# Mutating an antibody Fv against a Streptomyces anti-sigma factor antagonist

The starting design was an antibody Fv set against a largely helical face of a Streptomyces anti-sigma factor antagonist. A structure model, not an assay, supplied every structure and outcome here.

Target sequence: MSEREPNLDVDVEIRDARTAVLSVAGELDMDTAGRLADHLAEQLGEGRHHLVLDLSALGFMDSSGLNVLIRSVHRAREAGGDLYLAAPNPAVRRILEITGVTTTLPPHDHLAQALAAAGGGR

Starting design: VH: EVQLVESGGGLVQPGGSLRLSCAASGFTLSKYVINWVRQAPGKGLEWVSYIGLKDDDIYYADSVKGRFTISRDNAKNSLYLQMNSLRAEDTAVYYCARIGEDLENLELELHWGQGTLVTVSS VL: DIQLTQSPSSLSASVGDRVTITCQASQDINNSLNWYQQKPGKAPKLLIYDASKLKTGVPSRFSGSGSGTDFTFTISSLQPEDIATYYCQQLYDLTSWTFGGGTKVEIK

Predicted complex (target, then binder):
């Protein structure tokens, strides 16, 4: 390979006209954060302003990944929606806590709780 | 405005004790992971301790374990560092600090105070 | 642990001079490096994030470059208000705070 292969998979499930679930697997860093940002921007541009991130398969996150989350929650809230984090593992949860992101973007322990917060559980 | 103000530093003999205080304003201290960081004269910054969102989520650098105790008083929006069995190598400026997102900045940034000097000398 | 070696530890320059500060990481940290300015008795201010991105409201005379292990912070034309200590910080391993030793910038 002529360059390092990105180690991030994003699966998008459209729940309804306003809500999408993005399941994120792998590592969220400088090399992969742009891919997540593009998926989030696409959903926002298509009118889905309530975005649930399922973090259950996310293994690593650095400052580049966190900055994407921060900018994305701001963009979703400007559009009248929100960003909802679900099911981070203990290591990722600790990163969210250490950096203070939990005050802006408190994670839900389970996907079902995040979906209920987004209103998609109806 | 986010502010952190350290106090309680001074001159102490080896084996002595000091209690440092960190008063927070502009944010609720219990919603953030708050760190103690120190800088010996002419040296880099060294992480000392943090207290997490729960009262039992406490961590120390190996160099201070068993001698230093971090605590907080949520009613006073204040953080404390009880320093016992002080050694010459504990001589430093001590800062309290957090990382956090500011709504105006949309980026992670460091918030820390002016510091308080601890000198351990015979 | 990631170590950051910042150079020089201090410098003196004249108003209008170009100032360059370096930060070297003990391992590859991609671009996960911030630059801060701290004046005596004040909270540190973020200037540069992700190695090269200028924080909103920071004057354009400040810049950063590099990735991997070698990073550079530049003041293109030193001003009297730029007297401060400058720090690099890695944010690749967010569970362990690591800072450079700082660079004190003074006017001749």
């Amino acid at each position: 390979m002529s360059e390092r292969e990105p180690n991030l998979d994003v699966d998008v499930e459209i729940r309804d006209a306003r809500t999408a679930v993005l399941s994120v697997a792998g590592e969220l860093d400088m090399d992969t954060a742009g891919r997540l940002a593009d998926h989030l921007a696409e959903q926002l541009g298509e009118g889905r302003h309530h975005l649930v991130l399922d973090l259950s398969a996310l293994g690593f996150m650095d400052s580049s990944g966190l900055n994407v989350l921060i900018r994305s929650v701001h963009r979703a809230r400007e559009a009248g929606g929100d960003l909802y984090l679900a099911a981070p593992n203990p290591a990722v949860r600790r990163i969210l806590e250490i950096t203070g992101v939990t005050t802006t973007l408190p994670p839900h322990d389970h996907l079902a709780q995040a979906l209920a917060a987004a209103g998609g559980g109806r | 405005e986010v502010q952190l103000v350290e106090s309680g530093g001074g001159l102490v003999q080896p084996g002595g004790s000091l209690r440092l205080s960190c008063a927070a304003s502009g944010f609720t201290l219990s919603k953030y992971v708050i760190n103690w960081v120190r800088q010996a004269p002419g040296k880099g910054l060294e992480w000392v301790s943090y207290i997490g969102l729960k009262d039992d989520d406490i961590y120390y650098a190996d160099s201070v374990k068993g001698r230093f105790t971090i605590s907080r008083d949520n009613a006073k929006n204040s953080l404390y560092l009880q320093m016992n069995s002080l050694r010459a190598e504990d001589t430093a400026v001590y800062y309290c600090a957090r990382i956090g997102e500011d709504l105006e900045n949309l980026e992670l940034e460091l918030h820390w105070g002016q510091g308080t000097l601890v000198t351990v000398s015979s | 642990d990631i170590q950051l070696t910042q150079s020089p530890s201090s410098l003196s320059a004249s108003v209008g001079d170009r100032v360059t500060i370096t930060c070297q990481a003990s391992q590859d940290i991609n671009n996960s490096l911030n630059w801060y300015q701290q004046k005596p008795g004040k909270a540190p201010k973020l200037l540069i994030y992700d190695a090269s991105k200028l924080k909103t409201g920071v004057p354009s005379r400040f810049s950063g470059s590099g990735s991997g292990t070698d990073f550079t912070f530049t003041i293109s034309s030193l001003q009297p208000e730029d007297i401060a200590t400058y720090y690099c910080q890695q944010l690749y391993d967010l569970t362990s705070w690591t800072f450079g030793g700082g660079t004190k910038v003074e006017i001749k």

Numbering is sequential along each chain. Heavy CDR-H1 and CDR-H2 lay along the target's Arg94 to Thr103 stretch, while CDR-H3 reached Leu66, Ile70 and His74. The light chain covered target Met30 and Phe60 through Ser64, with CDR-L3 extending to Ile98.

## Heavy p.Tyr32Phe + p.Leu53Lys

Following heavy p.Tyr32Phe + p.Leu53Lys, the Fv was predicted to bind far more weakly. Heavy Tyr32 had rested on target Gly100 and Thr103, and heavy Leu53 on Glu97. The variant could not be placed reliably, so the cause was unclear. The starting design remained the current lead.

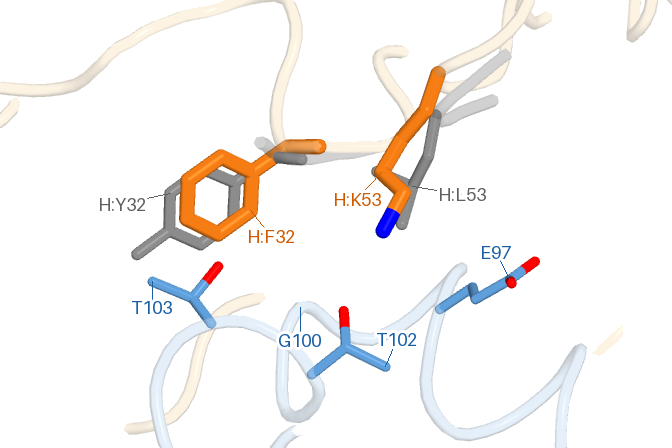
Heavy p.Tyr32Phe + p.Leu53Lys near target Glu97, Gly100 and Thr103, with old side chains gray, new ones orange and target residues blue. In every panel, a dashed line is a polar contact in that particular model; a bond that most other predictions lack is treated as absent in the text.

## Heavy p.Gly100Val + p.Glu101Phe

For heavy p.Gly100Val + p.Glu101Phe, predicted affinity rose sharply, and the variant became the current lead. Heavy Glu101 had touched target Ile70 and hydrogen-bonded to Thr104. In a shifted pose, Phe101 nestled against target Ser63, Leu66, Asn67, Ile70 and Val101 and made a backbone hydrogen bond with Thr99. A ring plausibly suited this greasy patch better than a carboxylate. Heavy Val100, like the glycine, only grazed the target.

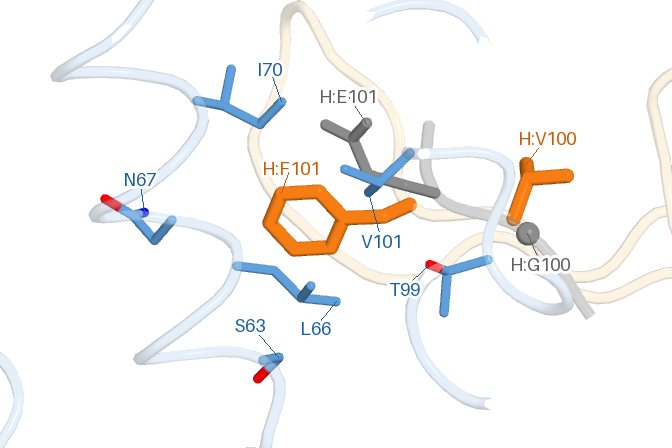
Heavy p.Gly100Val + p.Glu101Phe by target Leu66, Ile70 and Thr99, with the old binder laid onto the new pose.

## Light p.Asp28Glu + p.Asp50His

The predicted outcome of light p.Asp28Glu + p.Asp50His was a loss of binding, so both were dropped. Light position 28 made no lasting contact either way. Light His50 removed a like-charge pairing with target Asp62 and kept a hydrogen bond to Ser63, but lost the aspartate's Asp62 packing and its bond to the Ser63 backbone. Those contacts may have outweighed the repulsion.

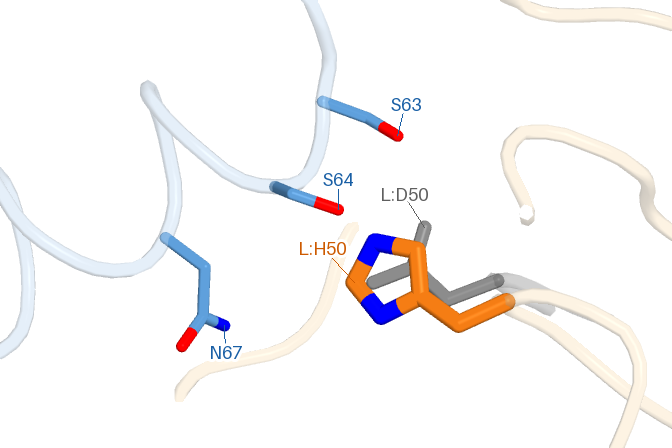
Light p.Asp50His by target Ser63, Ser64 and Asn67, with the old binder laid onto the new pose.

## Heavy p.Ile99Leu + p.Phe101Tyr

Heavy p.Ile99Leu + p.Phe101Tyr amounted to a predicted setback and was discarded. Heavy Leu99 gained packing on target Ile98. Heavy Tyr101 hydrogen-bonded to target Asn67 but gave up the Ser63 contact and the Thr99 backbone bond, perhaps because the hydroxyl reseated the ring.

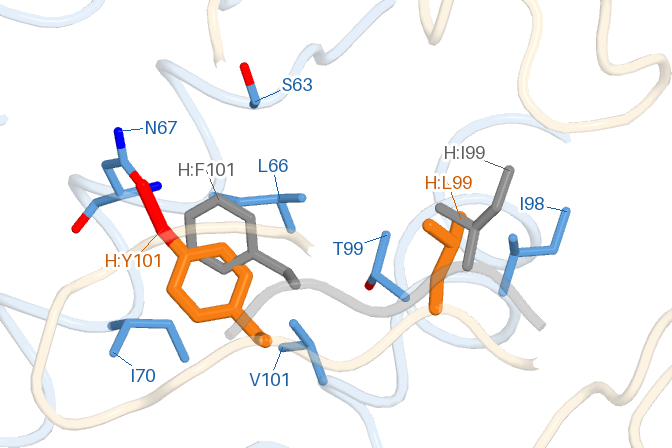
Heavy p.Ile99Leu + p.Phe101Tyr among target Asn67, Ile70, Ile98 and Thr99.

## Heavy p.Ile99Gln + p.Phe101Leu

The computed verdict on heavy p.Ile99Gln + p.Phe101Leu was strongly unfavorable, and the current lead stood. Heavy position 99 stayed peripheral. Heavy Leu101 reached only target Ile70 and Val101 and lost the backbone bond, suggesting that hydrophobicity without the ring's breadth was insufficient.

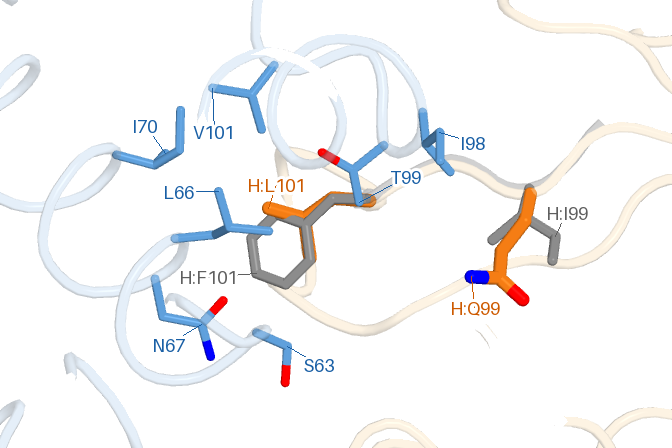
Heavy p.Ile99Gln + p.Phe101Leu near target Leu66, Ile70 and Val101.

## Heavy p.Tyr32Gln + light p.Trp97Leu

With heavy p.Tyr32Gln + light p.Trp97Leu, the Fv was expected to bind more weakly, and neither was kept. Heavy Gln32 merely brushed target Gly100 and Thr103, where tyrosine had packed. Light Leu97 lost the tryptophan's contact with target Ile98. Losing either broad aromatic surface could have been responsible.

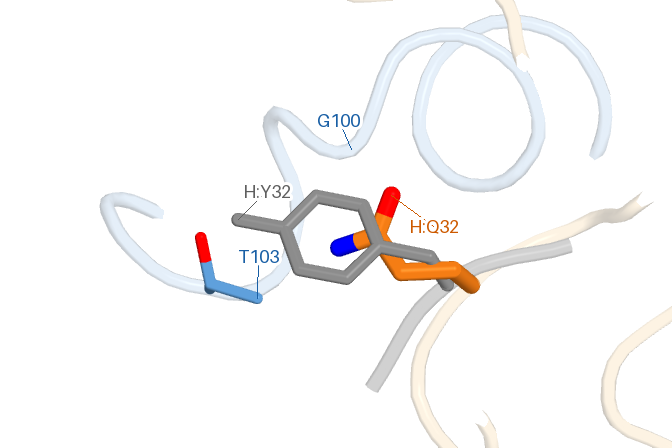
Heavy p.Tyr32Gln beside target Gly100 and Thr103.

## Light p.Asn30Arg + p.Leu94Pro

For light p.Asn30Arg + p.Leu94Pro, modelled affinity rose, giving a new current lead. Light Arg30 kept the asparagine's contact with target Phe60 and added a salt bridge to Glu27, as its length and positive charge allowed. Light Pro94 still lay against target Arg94 and Ile98 but let go of Ile95. The salt bridge seemed the likelier benefit, though proline may also have stiffened the loop.

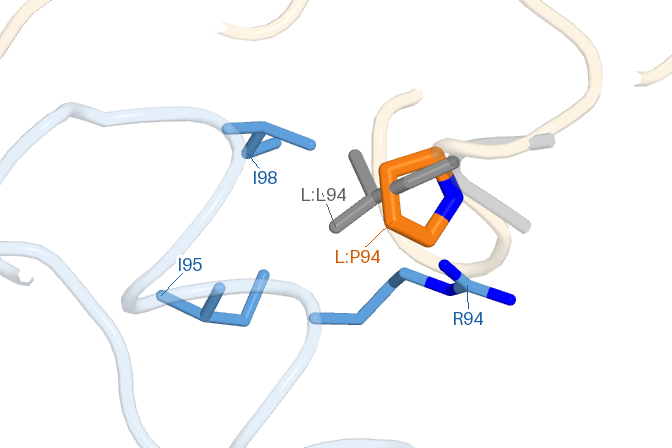
Light p.Leu94Pro against target Arg94, Ile95 and Ile98.

## Heavy p.Val100Asn + light p.Leu91Ala

The expected result of heavy p.Val100Asn + light p.Leu91Ala was a loss of binding, so the current lead stayed. Heavy position 100 hardly met the target in either form. Light Leu91 had leaned on target Ile98, and the shorter alanine fell away, probably leaving that hydrophobic side chain less covered.

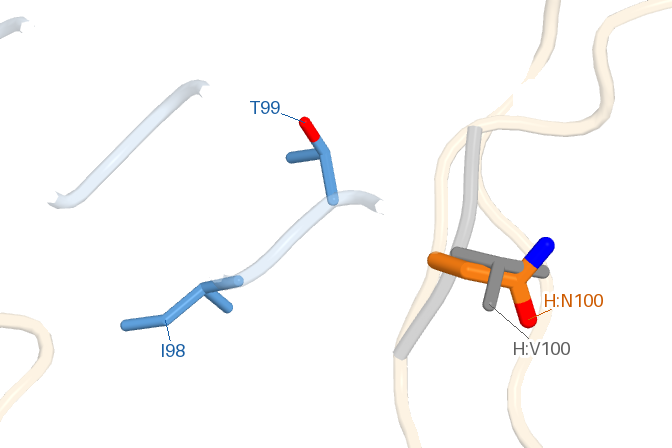
Heavy p.Val100Asn near target Ile98 and Thr99.

## Heavy p.Phe101Tyr + light p.Arg30Gly

Heavy p.Phe101Tyr + light p.Arg30Gly came out as a large predicted setback and was rejected. Heavy Tyr101 again traded target Ser63 packing for hydrogen bonds to Asn67, though this time the Thr99 backbone bond survived. Light Gly30 lost both the Glu27 salt bridge and the Phe60 contact, which may explain why this step fell further than the earlier tyrosine variant.

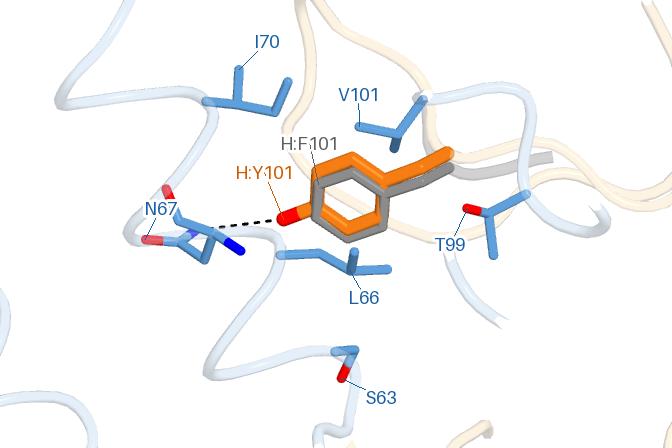
Heavy p.Phe101Tyr among target Ser63, Asn67, Ile70 and Thr99.

## Heavy p.Ile99Val + p.Leu103Glu

The computed call on heavy p.Ile99Val + p.Leu103Glu was favorable, and both were carried forward. Heavy Val99 stayed marginal. Heavy Glu103 retained the leucine's packing on target Ile70 and added packing and a hydrogen bond to Thr104. Glutamate probably suited this mixed surface by offering both a short carbon stem and a polar tip.

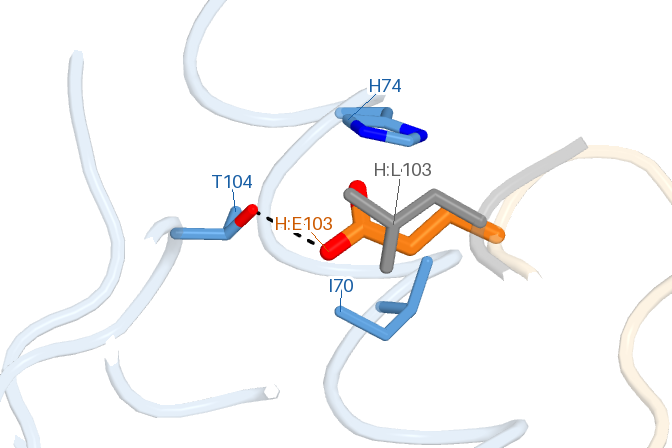
Heavy p.Leu103Glu near target Ile70, His74 and Thr104.

## Heavy p.Tyr59Trp + p.Glu103Leu

After heavy p.Tyr59Trp + p.Glu103Leu, predicted binding was weaker, and both were set aside. Heavy Trp59 lacked the hydroxyl-bearing side chain that had hydrogen-bonded to target Arg94. Restoring heavy Leu103 kept target Ile70 but lost Thr104. Either missing hydrogen bond could have mattered.

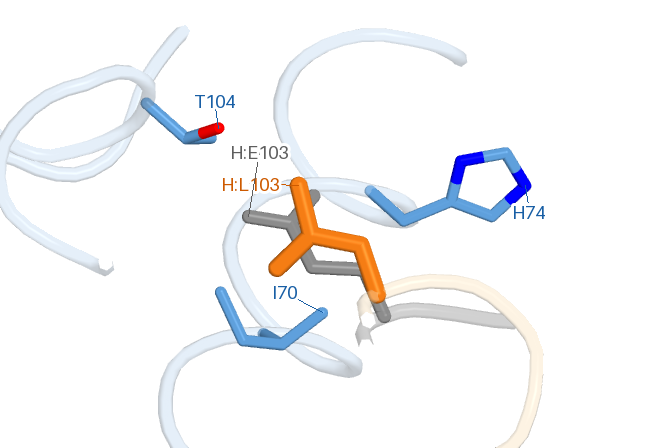
Heavy p.Glu103Leu near target Ile70, His74 and Thr104.

## Heavy p.Asp57Gln + light p.Pro94Tyr

For heavy p.Asp57Gln + light p.Pro94Tyr, predicted affinity fell steeply, leaving the current lead in place. Heavy Asp57 had formed a salt bridge with target Arg94, despite sitting near Glu97, and light Pro94 had packed on Arg94 and Ile98. No trustworthy pose emerged, so lost charge and added bulk remained only possible explanations.

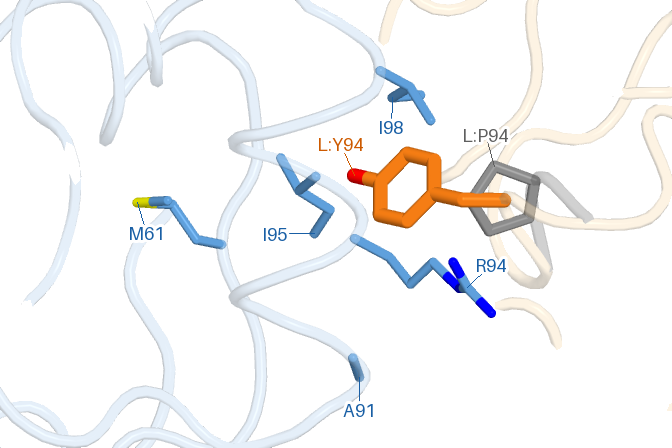
Light p.Pro94Tyr near target Arg94, Ile95 and Ile98, with the variant laid onto the earlier design's pose.

## Heavy p.Phe101Asn + light p.Lys53Thr

The modelled outcome of heavy p.Phe101Asn + light p.Lys53Thr was a large loss of binding, and neither was retained. Small, polar heavy Asn101 hydrogen-bonded to the target Thr99 backbone but lost all of the ring's packing. Light Thr53 lost the longer lysine's hydrogen bonds to target Ser63 and Ser64. The pose shifted, plausibly because both anchors had loosened.

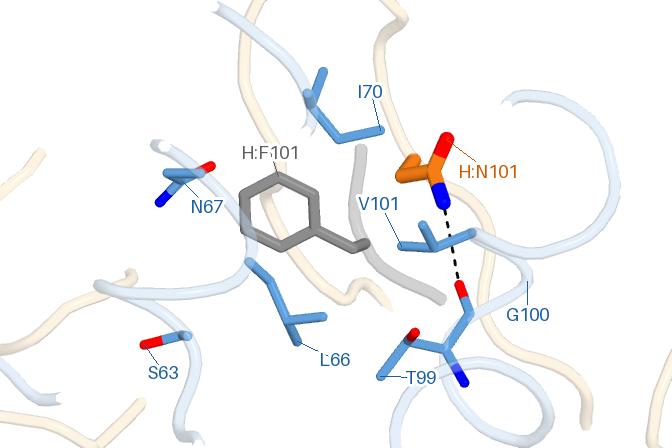
Heavy p.Phe101Asn by target Leu66, Ile70 and Thr99.

## Heavy p.Val100Gly + p.Leu110Phe

Heavy p.Val100Gly + p.Leu110Phe was a roughly neutral change in the prediction, so the current lead was kept. Heavy position 100 only skimmed the target, and heavy 110 had no consistent contact before or after. Tolerance of glycine suggested that heavy Phe101, rather than Val100, had driven their earlier joint gain.

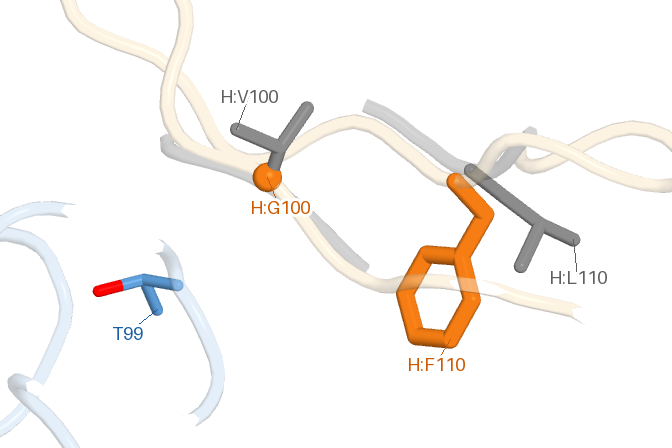
Heavy p.Val100Gly + p.Leu110Phe with target Thr99.

## Heavy p.Phe101His + p.Leu106Trp

The predicted effect of heavy p.Phe101His + p.Leu106Trp was strongly unfavorable, and the pair was dropped. Heavy His101 kept the Thr99 backbone bond and hydrogen-bonded to target Asn67, but no longer packed on Ser63 or Asn67. Heavy Trp106 covered target Asn67, Ile70 and Arg71 as leucine had, adding a backbone bond to Asn67, while heavy Glu103 lost its Thr104 packing. A more polar ring or crowding by tryptophan may have hurt, but the contacts did not fully explain so large a drop.

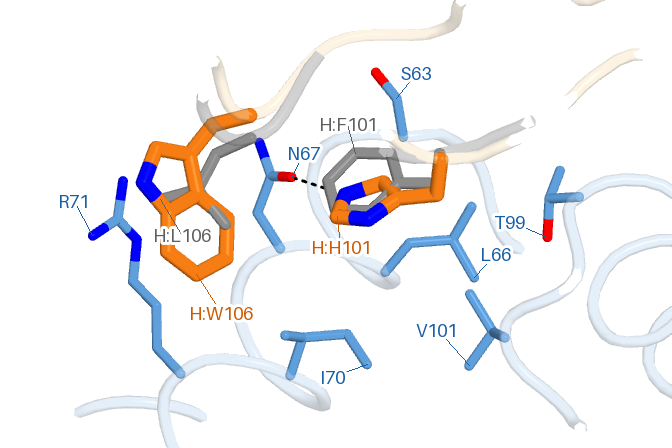
Heavy p.Phe101His + p.Leu106Trp against target Asn67, Ile70 and Arg71.

## The final design and what the target wants

The best design carried heavy p.Ile99Val + p.Gly100Val + p.Glu101Phe + p.Leu103Glu and light p.Asn30Arg + p.Leu94Pro. It was predicted to bind far better than the start, with a confidently modelled interface.

Final design: VH: EVQLVESGGGLVQPGGSLRLSCAASGFTLSKYVINWVRQAPGKGLEWVSYIGLKDDDIYYADSVKGRFTISRDNAKNSLYLQMNSLRAEDTAVYYCARVVFDEENLELELHWGQGTLVTVSS VL: DIQLTQSPSSLSASVGDRVTITCQASQDIRNSLNWYQQKPGKAPKLLIYDASKLKTGVPSRFSGSGSGTDFTFTISSLQPEDIATYYCQQLYDPTSWTFGGGTKVEIK

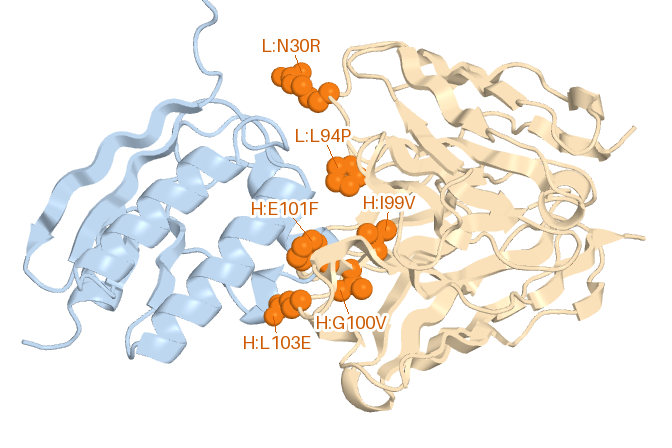
The whole final complex, with the target pale blue, the binder pale orange and side chains that differ from the start as orange spheres.

Mutations always came in pairs, so individual preferences were inferences. The predictions most consistently favored a nonpolar aromatic ring at heavy 101, against target Leu66, Ile70 and Val101. Around it they favored glutamate at heavy 103 for target Thr104 and a long, positive side chain at light 30 for Glu27.

They also favored keeping heavy Tyr32 over target Gly100 and Thr103, heavy Asp57 and Tyr59 as polar partners for Arg94, light Asp50 and Lys53 around Ser63, and hydrophobic cover on Ile98. Heavy 100 appeared to matter little. The changes to avoid, by these predictions, were smaller or more polar residues at heavy 101, even ones offering new hydrogen bonds, and shrinking side chains that already reached the target's Glu27, Ser63 or Ile98.